Side-chain swaps in an antibody Fv against an HTH cro/C1-type domain protein

The target was an HTH cro/C1-type domain-containing protein from the Patescibacteria group, and the sequence used may be just one domain of it. The site was a mostly helical surface with a short connecting loop, where charged side chains lay among hydrophobic ones.

Target sequence: MKIKNITKKTLPPTVSVDEITSDFNDEDWKAVENERKYYNLVVSLRDLRHKIGLTQKELAEKANLPRATIIKVESGKRNATLETLMHMAQAMGKDLMVGLR

Starting Fv, with heavy chain (HC) and light chain (LC) variable domains: VH: DVQLQESGPSLVKPSQTLSLTCSVTGDSITNDKWSWIRKFPGNRLEYMGYVVDERNIFYNPSLKSRISITRDTSKNQYYLDLNSVTTEDTATYYCANGPLVYWGQGTLVTVSA VL: DIVLTQSPATLSVTPGNSVSLSCRASQSVSNFLHWYQQKSHESPRLLIKAASTLQSGIPSRFSGSGSGTDFTLSINSVETEDFGMYFCQQALQPPSTFGGGTKLEIK

All structures and effects on binding described here were computed by prediction, and none was measured. Residues are numbered sequentially along each chain, without an antibody numbering scheme. Binder residues carry HC or LC, and all others belong to the target.

In the starting model, CDR-H1 supplied salt bridges from HC Asp27 to target Arg67 and from HC Asp32 to target Arg49. CDR-H3 lay against target His50 and the loop from Gly53 to Thr55. The light chain CDRs gathered around target Lys51 and Ile52, while the framework residue LC Lys49 paired with target Glu58. This Fv served as the first lead.

Design 1. The swap HC N56D changed a CDR-H2 asparagine that only grazed target Tyr39 and Arg46. Set against the starting Fv, the variant was predicted to be a stronger binder, and it became the current lead. HC Asp56 formed a salt bridge with Arg46. Aspartate is almost the same size as asparagine, so the gain probably came from placing a negative charge beside the arginine.

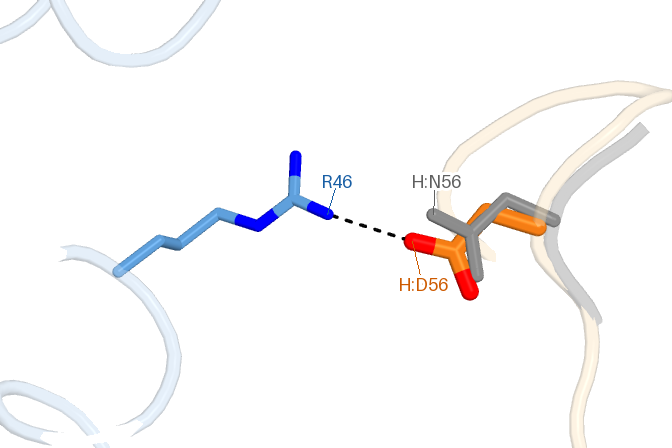
HC N56D beside target Arg46, with the old binder laid onto the new pose; the old side chain is gray, the new one orange and the target's residues blue. Dashes in these pictures mark polar contacts in a single prediction; the text counts only contacts that most of the models share.

Design 2. HC V52F put an aromatic ring in place of a CDR-H2 valine that just reached target Arg46. Predicted binding deteriorated sharply versus the current lead, and the swap was dropped. The variant could not be placed on the target with confidence, so it offered no reliable contacts to interpret. The larger side chain may have been hard to accommodate in this Fv, but that is a guess.

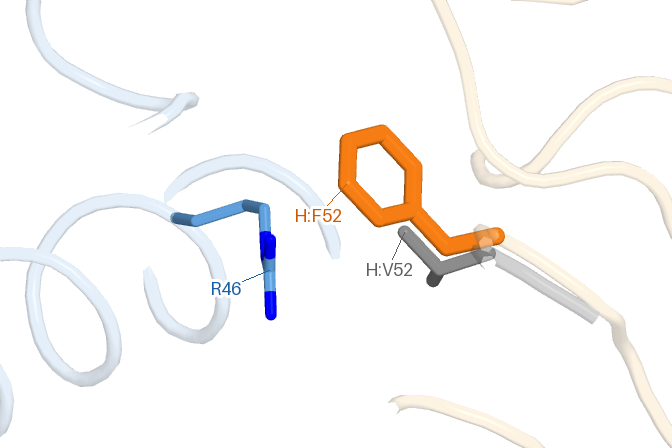
HC V52F near target Arg46, with the variant laid onto the earlier design's pose.

Design 3. LC L92N replaced a CDR-L3 leucine that made marginal contact with target Lys51. As a variant of the current lead, it was a stronger binder in the prediction and was carried forward alongside HC N56D. LC Asn92 made a backbone hydrogen bond with Lys51. A hydrophobic side chain with little to pack against had given way to a polar residue with a defined interaction, which plausibly accounted for the gain.

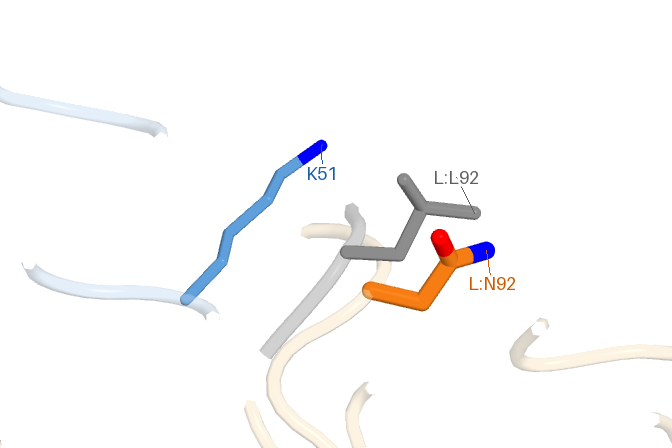
LC L92N beside target Lys51.

Design 4. HC N31S shortened a CDR-H1 residue that made a backbone hydrogen bond with target Gln56 and rested against Ile71. The variant, set against the current lead, was computed to be a weaker binder, so the asparagine stayed. HC Ser31 kept both the hydrogen bond and the packing, and the contacts therefore did not explain the loss.

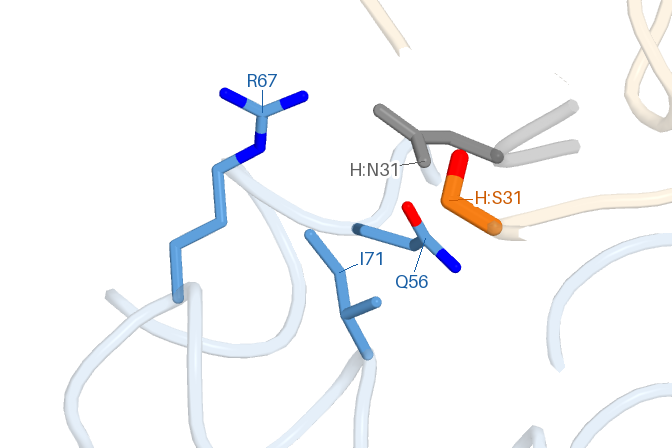
HC N31S with target Gln56, Arg67 and Ile71.

Design 5. HC V101S + LC Q55R altered both chains. HC Val101 in CDR-H3 had packed against target Thr55, and LC Gln55 in CDR-L2 had brushed target Glu58. Modelled binding held about steady versus the current lead, and neither swap was kept. HC Ser101 only skimmed Thr55, and LC Arg55 found no lasting partner on the target. Elsewhere, HC Tyr102 lost its packing on Thr55, while HC Arg55, an unchanged CDR-H2 residue, came to rest on target Tyr39. The two swaps may each have mattered little, or their effects may have cancelled.

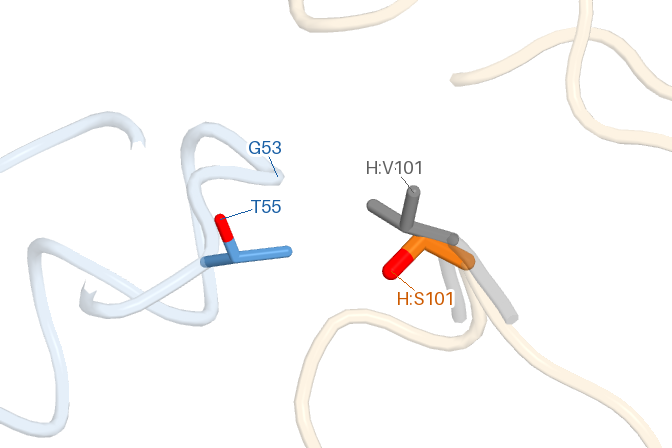
HC V101S with target Gly53 and Thr55.

Design 6. HC V101T changed the same valine, which lay against target Thr55, this time alone. The result was predicted to be about as effective a binder as the current lead, which stayed in place. HC Thr101 still packed against Thr55. Threonine has the branched shape of valine with a hydroxyl in place of a methyl group, and the added polarity seemed to bring neither benefit nor cost.

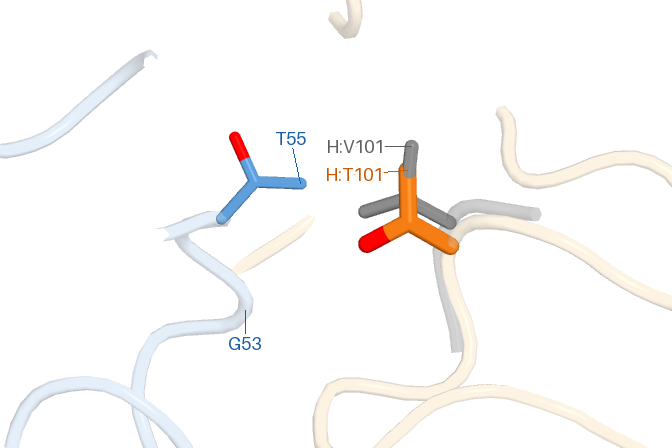
HC V101T with target Gly53 and Thr55.

Design 7. HC D56R reversed the charge of the CDR-H2 aspartate that paired with target Arg46. Set against the current lead, this variant was predicted to be a far weaker binder and was discarded. No trustworthy placement on the target emerged. The likely cause was that the swap removed the salt bridge and brought a long, positive side chain toward another arginine.

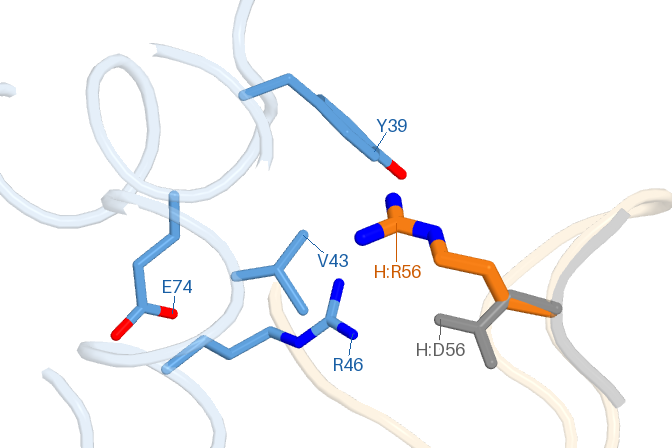
HC D56R with target Tyr39, Val43, Arg46 and Glu74, the variant laid onto the earlier design's pose.

Design 8. LC F32I exchanged the CDR-L1 phenylalanine, which lay across target Leu48, Lys51 and Ile52, for a branched aliphatic residue. Computed binding deteriorated versus the current lead, and the swap was not kept. LC Ile32 packed against Lys51 alone, and LC Ala91 lost its own contact with that lysine. Hydrophobic character was apparently not enough here: the patch seemed to need the reach and broad face of a ring.

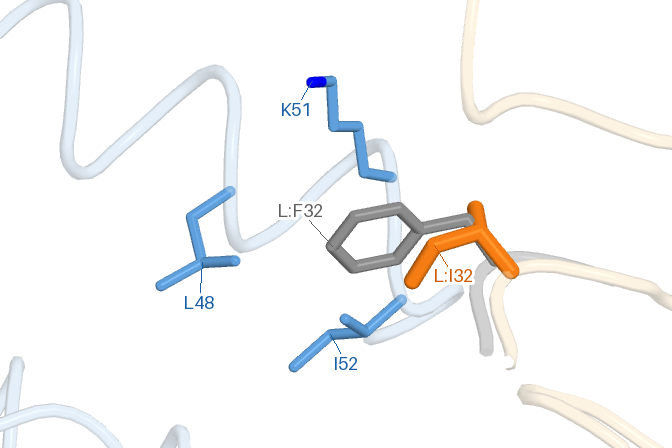
LC F32I with target Leu48, Lys51 and Ile52.

Design 9. HC D32G removed a CDR-H1 side chain that formed a salt bridge with target Arg49 and a hydrogen bond with His50, but also sat near the like charge of Glu74. As a variant of the current lead, it was a much weaker binder in the prediction, and the aspartate was retained. The modelled complex was too uncertain to read. Losing the polar interactions probably outweighed any relief from repulsion, and glycine may also have loosened the loop.

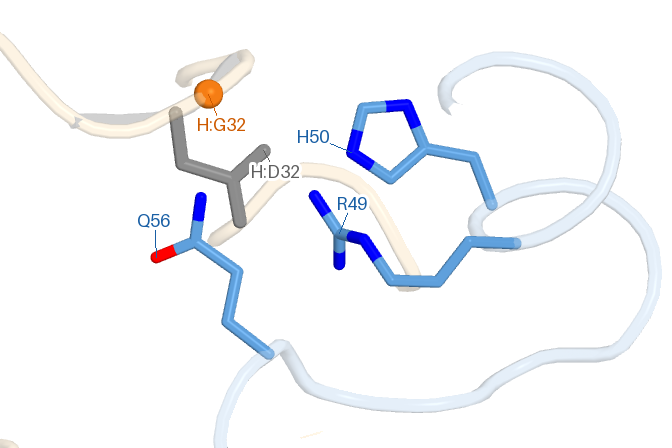
HC D32G with target Arg49, His50 and Gln56.

Design 10. HC D56M put a flexible, uncharged side chain in place of the aspartate bridged to target Arg46. The variant, set against the current lead, was expected to be a far weaker binder and was set aside. HC Met56 made only glancing contact with target Tyr39, Val43 and Arg46. A large loss thus occurred even without a positive charge at this position, which suggested that the salt bridge itself mattered and that loose hydrophobic contact could not replace it.

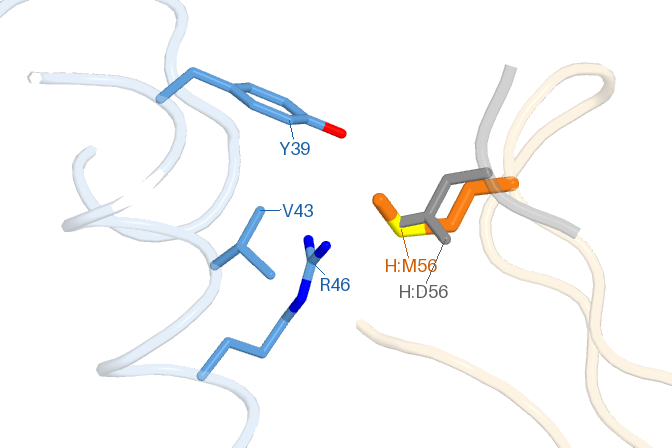
HC D56M with target Tyr39, Val43 and Arg46.

Design 11. HC V52F was tried again, now in an Fv carrying LC L92N as well as HC N56D, where the valine still only grazed target Arg46. Predicted binding improved over the current lead, and this design took its place. HC Phe52 packed against Arg46, as aromatic rings often do with arginine, which may explain the gain. HC Arg55 also settled against target Tyr39, and HC Lys33 gained a salt bridge with target Asp47 while coming close to the like charge of Arg46. The only sequence difference from design 2 was LC L92N, and the contacts did not show why that should reverse the result. A swap's effect can depend on its background, though the earlier result may also have reflected an uncertain model.

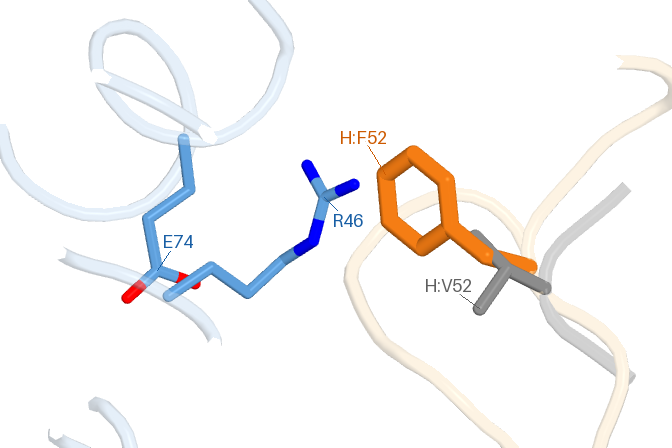
HC V52F with target Arg46 and Glu74.

Design 12. HC K33A + LC F32Y changed the first CDR of each chain. HC Lys33 had paired with target Asp47, packed against His50 and sat close to the positive Arg46, while LC Phe32 had covered target Leu48, Lys51 and Ile52. As a variant of the current lead, the pair gave a stronger predicted binder, and both swaps were carried forward. HC Ala33 scarcely reached His50, and LC Tyr32 kept the packing of the phenylalanine. Removing a positive charge near Arg46 may have been worth more than the lost salt bridge, or tyrosine may have better suited a patch that includes a lysine. Neither swap was tested alone, so the credit could not be assigned.

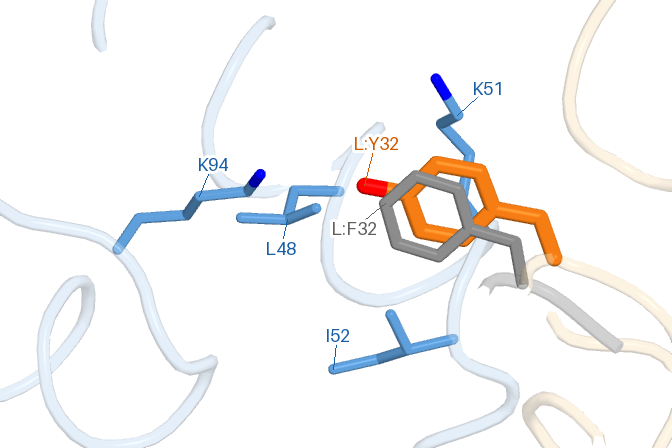
LC F32Y with target Leu48, Lys51, Ile52 and Lys94.

Design 13. HC F58Y added a hydroxyl to a CDR-H2 phenylalanine that had no consistent contact with the target. Set against the current lead, the variant was modelled as a roughly equivalent binder and was not adopted. HC Tyr58 packed against target Lys2 and Ile3. These residues lie at the N-terminal end of the sequence, outside the main site, and contact with a possibly mobile chain end may be worth little.

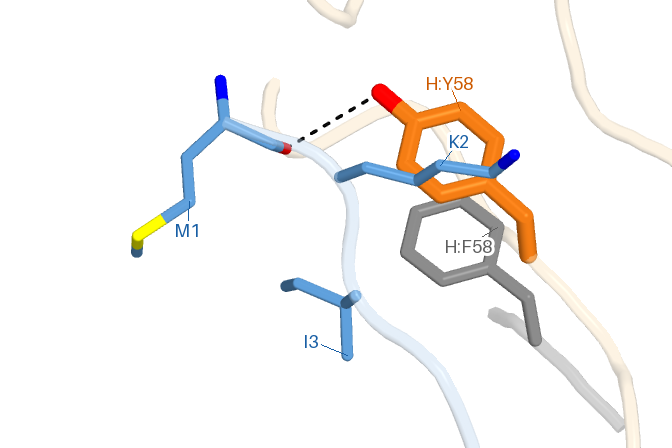
HC F58Y with target Met1, Lys2 and Ile3.

Design 14. HC Y102H placed a smaller ring at a CDR-H3 position that leaned on target Thr55. Predicted binding held about steady versus the current lead, so the tyrosine stayed. HC His102 made only slight contact with Thr55, and HC Arg55 picked up a contact with target Thr10. Together with design 5, this suggested that close packing on Thr55 contributed little, although in both cases a new contact elsewhere could have masked a loss.

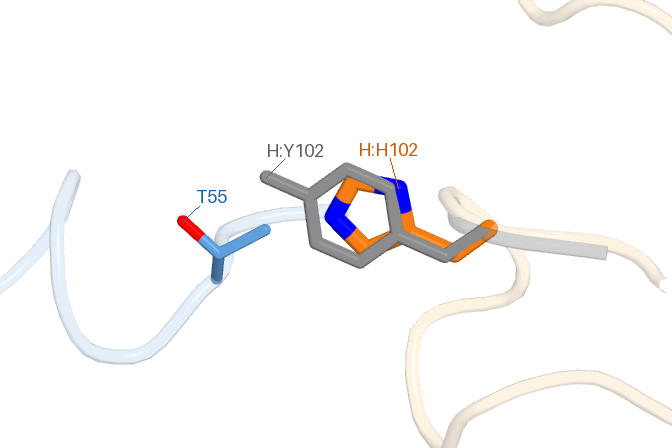
HC Y102H beside target Thr55.

Design 15. HC D56R was repeated in the Fv that had since acquired HC V52F + HC K33A + LC F32Y, where the aspartate still paired with target Arg46. As a variant of the current lead, it was predicted to be a far weaker binder and was rejected. This time the contacts could be read: HC Arg56 packed against target Tyr39 and Val43, with its charge close to that of Arg46. The added packing apparently could not make up for turning an attraction into a repulsion.

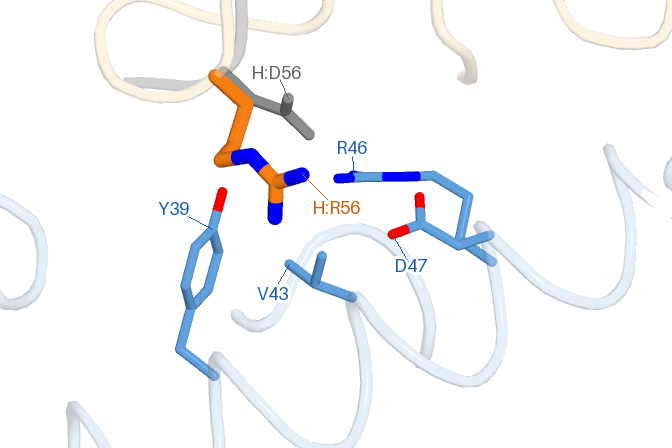
HC D56R with target Tyr39, Val43, Arg46 and Asp47.

The best Fv overall was design 12, which carried HC K33A + HC V52F + HC N56D + LC F32Y + LC L92N. Its predicted binding was far better than that of the starting Fv, and its interface was modelled with confidence.

Final Fv: VH: DVQLQESGPSLVKPSQTLSLTCSVTGDSITNDAWSWIRKFPGNRLEYMGYVFDERDIFYNPSLKSRISITRDTSKNQYYLDLNSVTTEDTATYYCANGPLVYWGQGTLVTVSA VL: DIVLTQSPATLSVTPGNSVSLSCRASQSVSNYLHWYQQKSHESPRLLIKAASTLQSGIPSRFSGSGSGTDFTLSINSVETEDFGMYFCQQANQPPSTFGGGTKLEIK

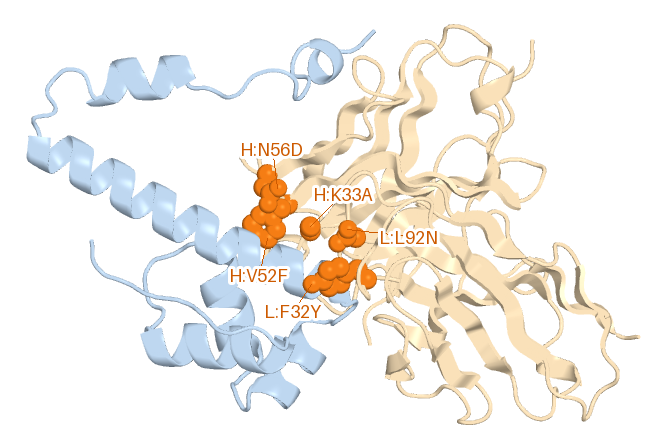
The whole final complex, with the target in pale blue, the binder in pale orange and the side chains that differ from the start as orange spheres.

Against this target, the predictions most clearly favored acidic side chains facing the site's arginines: HC Asp56 for Arg46, and HC Asp32 for Arg49 and the neighboring His50. They also favored an aromatic ring at LC position 32, spanning target Leu48, Lys51 and Ile52, and asparagine at LC position 92, beside Lys51. Phenylalanine at HC position 52 added packing on Arg46, but was favored only with LC Asn92 present. Alanine at HC position 33 and tyrosine at LC position 32 were supported only as a pair.

HC Asp27, HC Pro99, LC His34, LC Lys49, LC Ala50 and LC Ala91 contacted the target in both the starting and final models, but were never varied, so their importance remained untested. HC positions 58, 101 and 102 accepted the swaps tried with little predicted effect. The changes to avoid, according to the predictions, were arginine or methionine at HC position 56 and glycine at HC position 32, followed by the less costly isoleucine at LC position 32 and serine at HC position 31.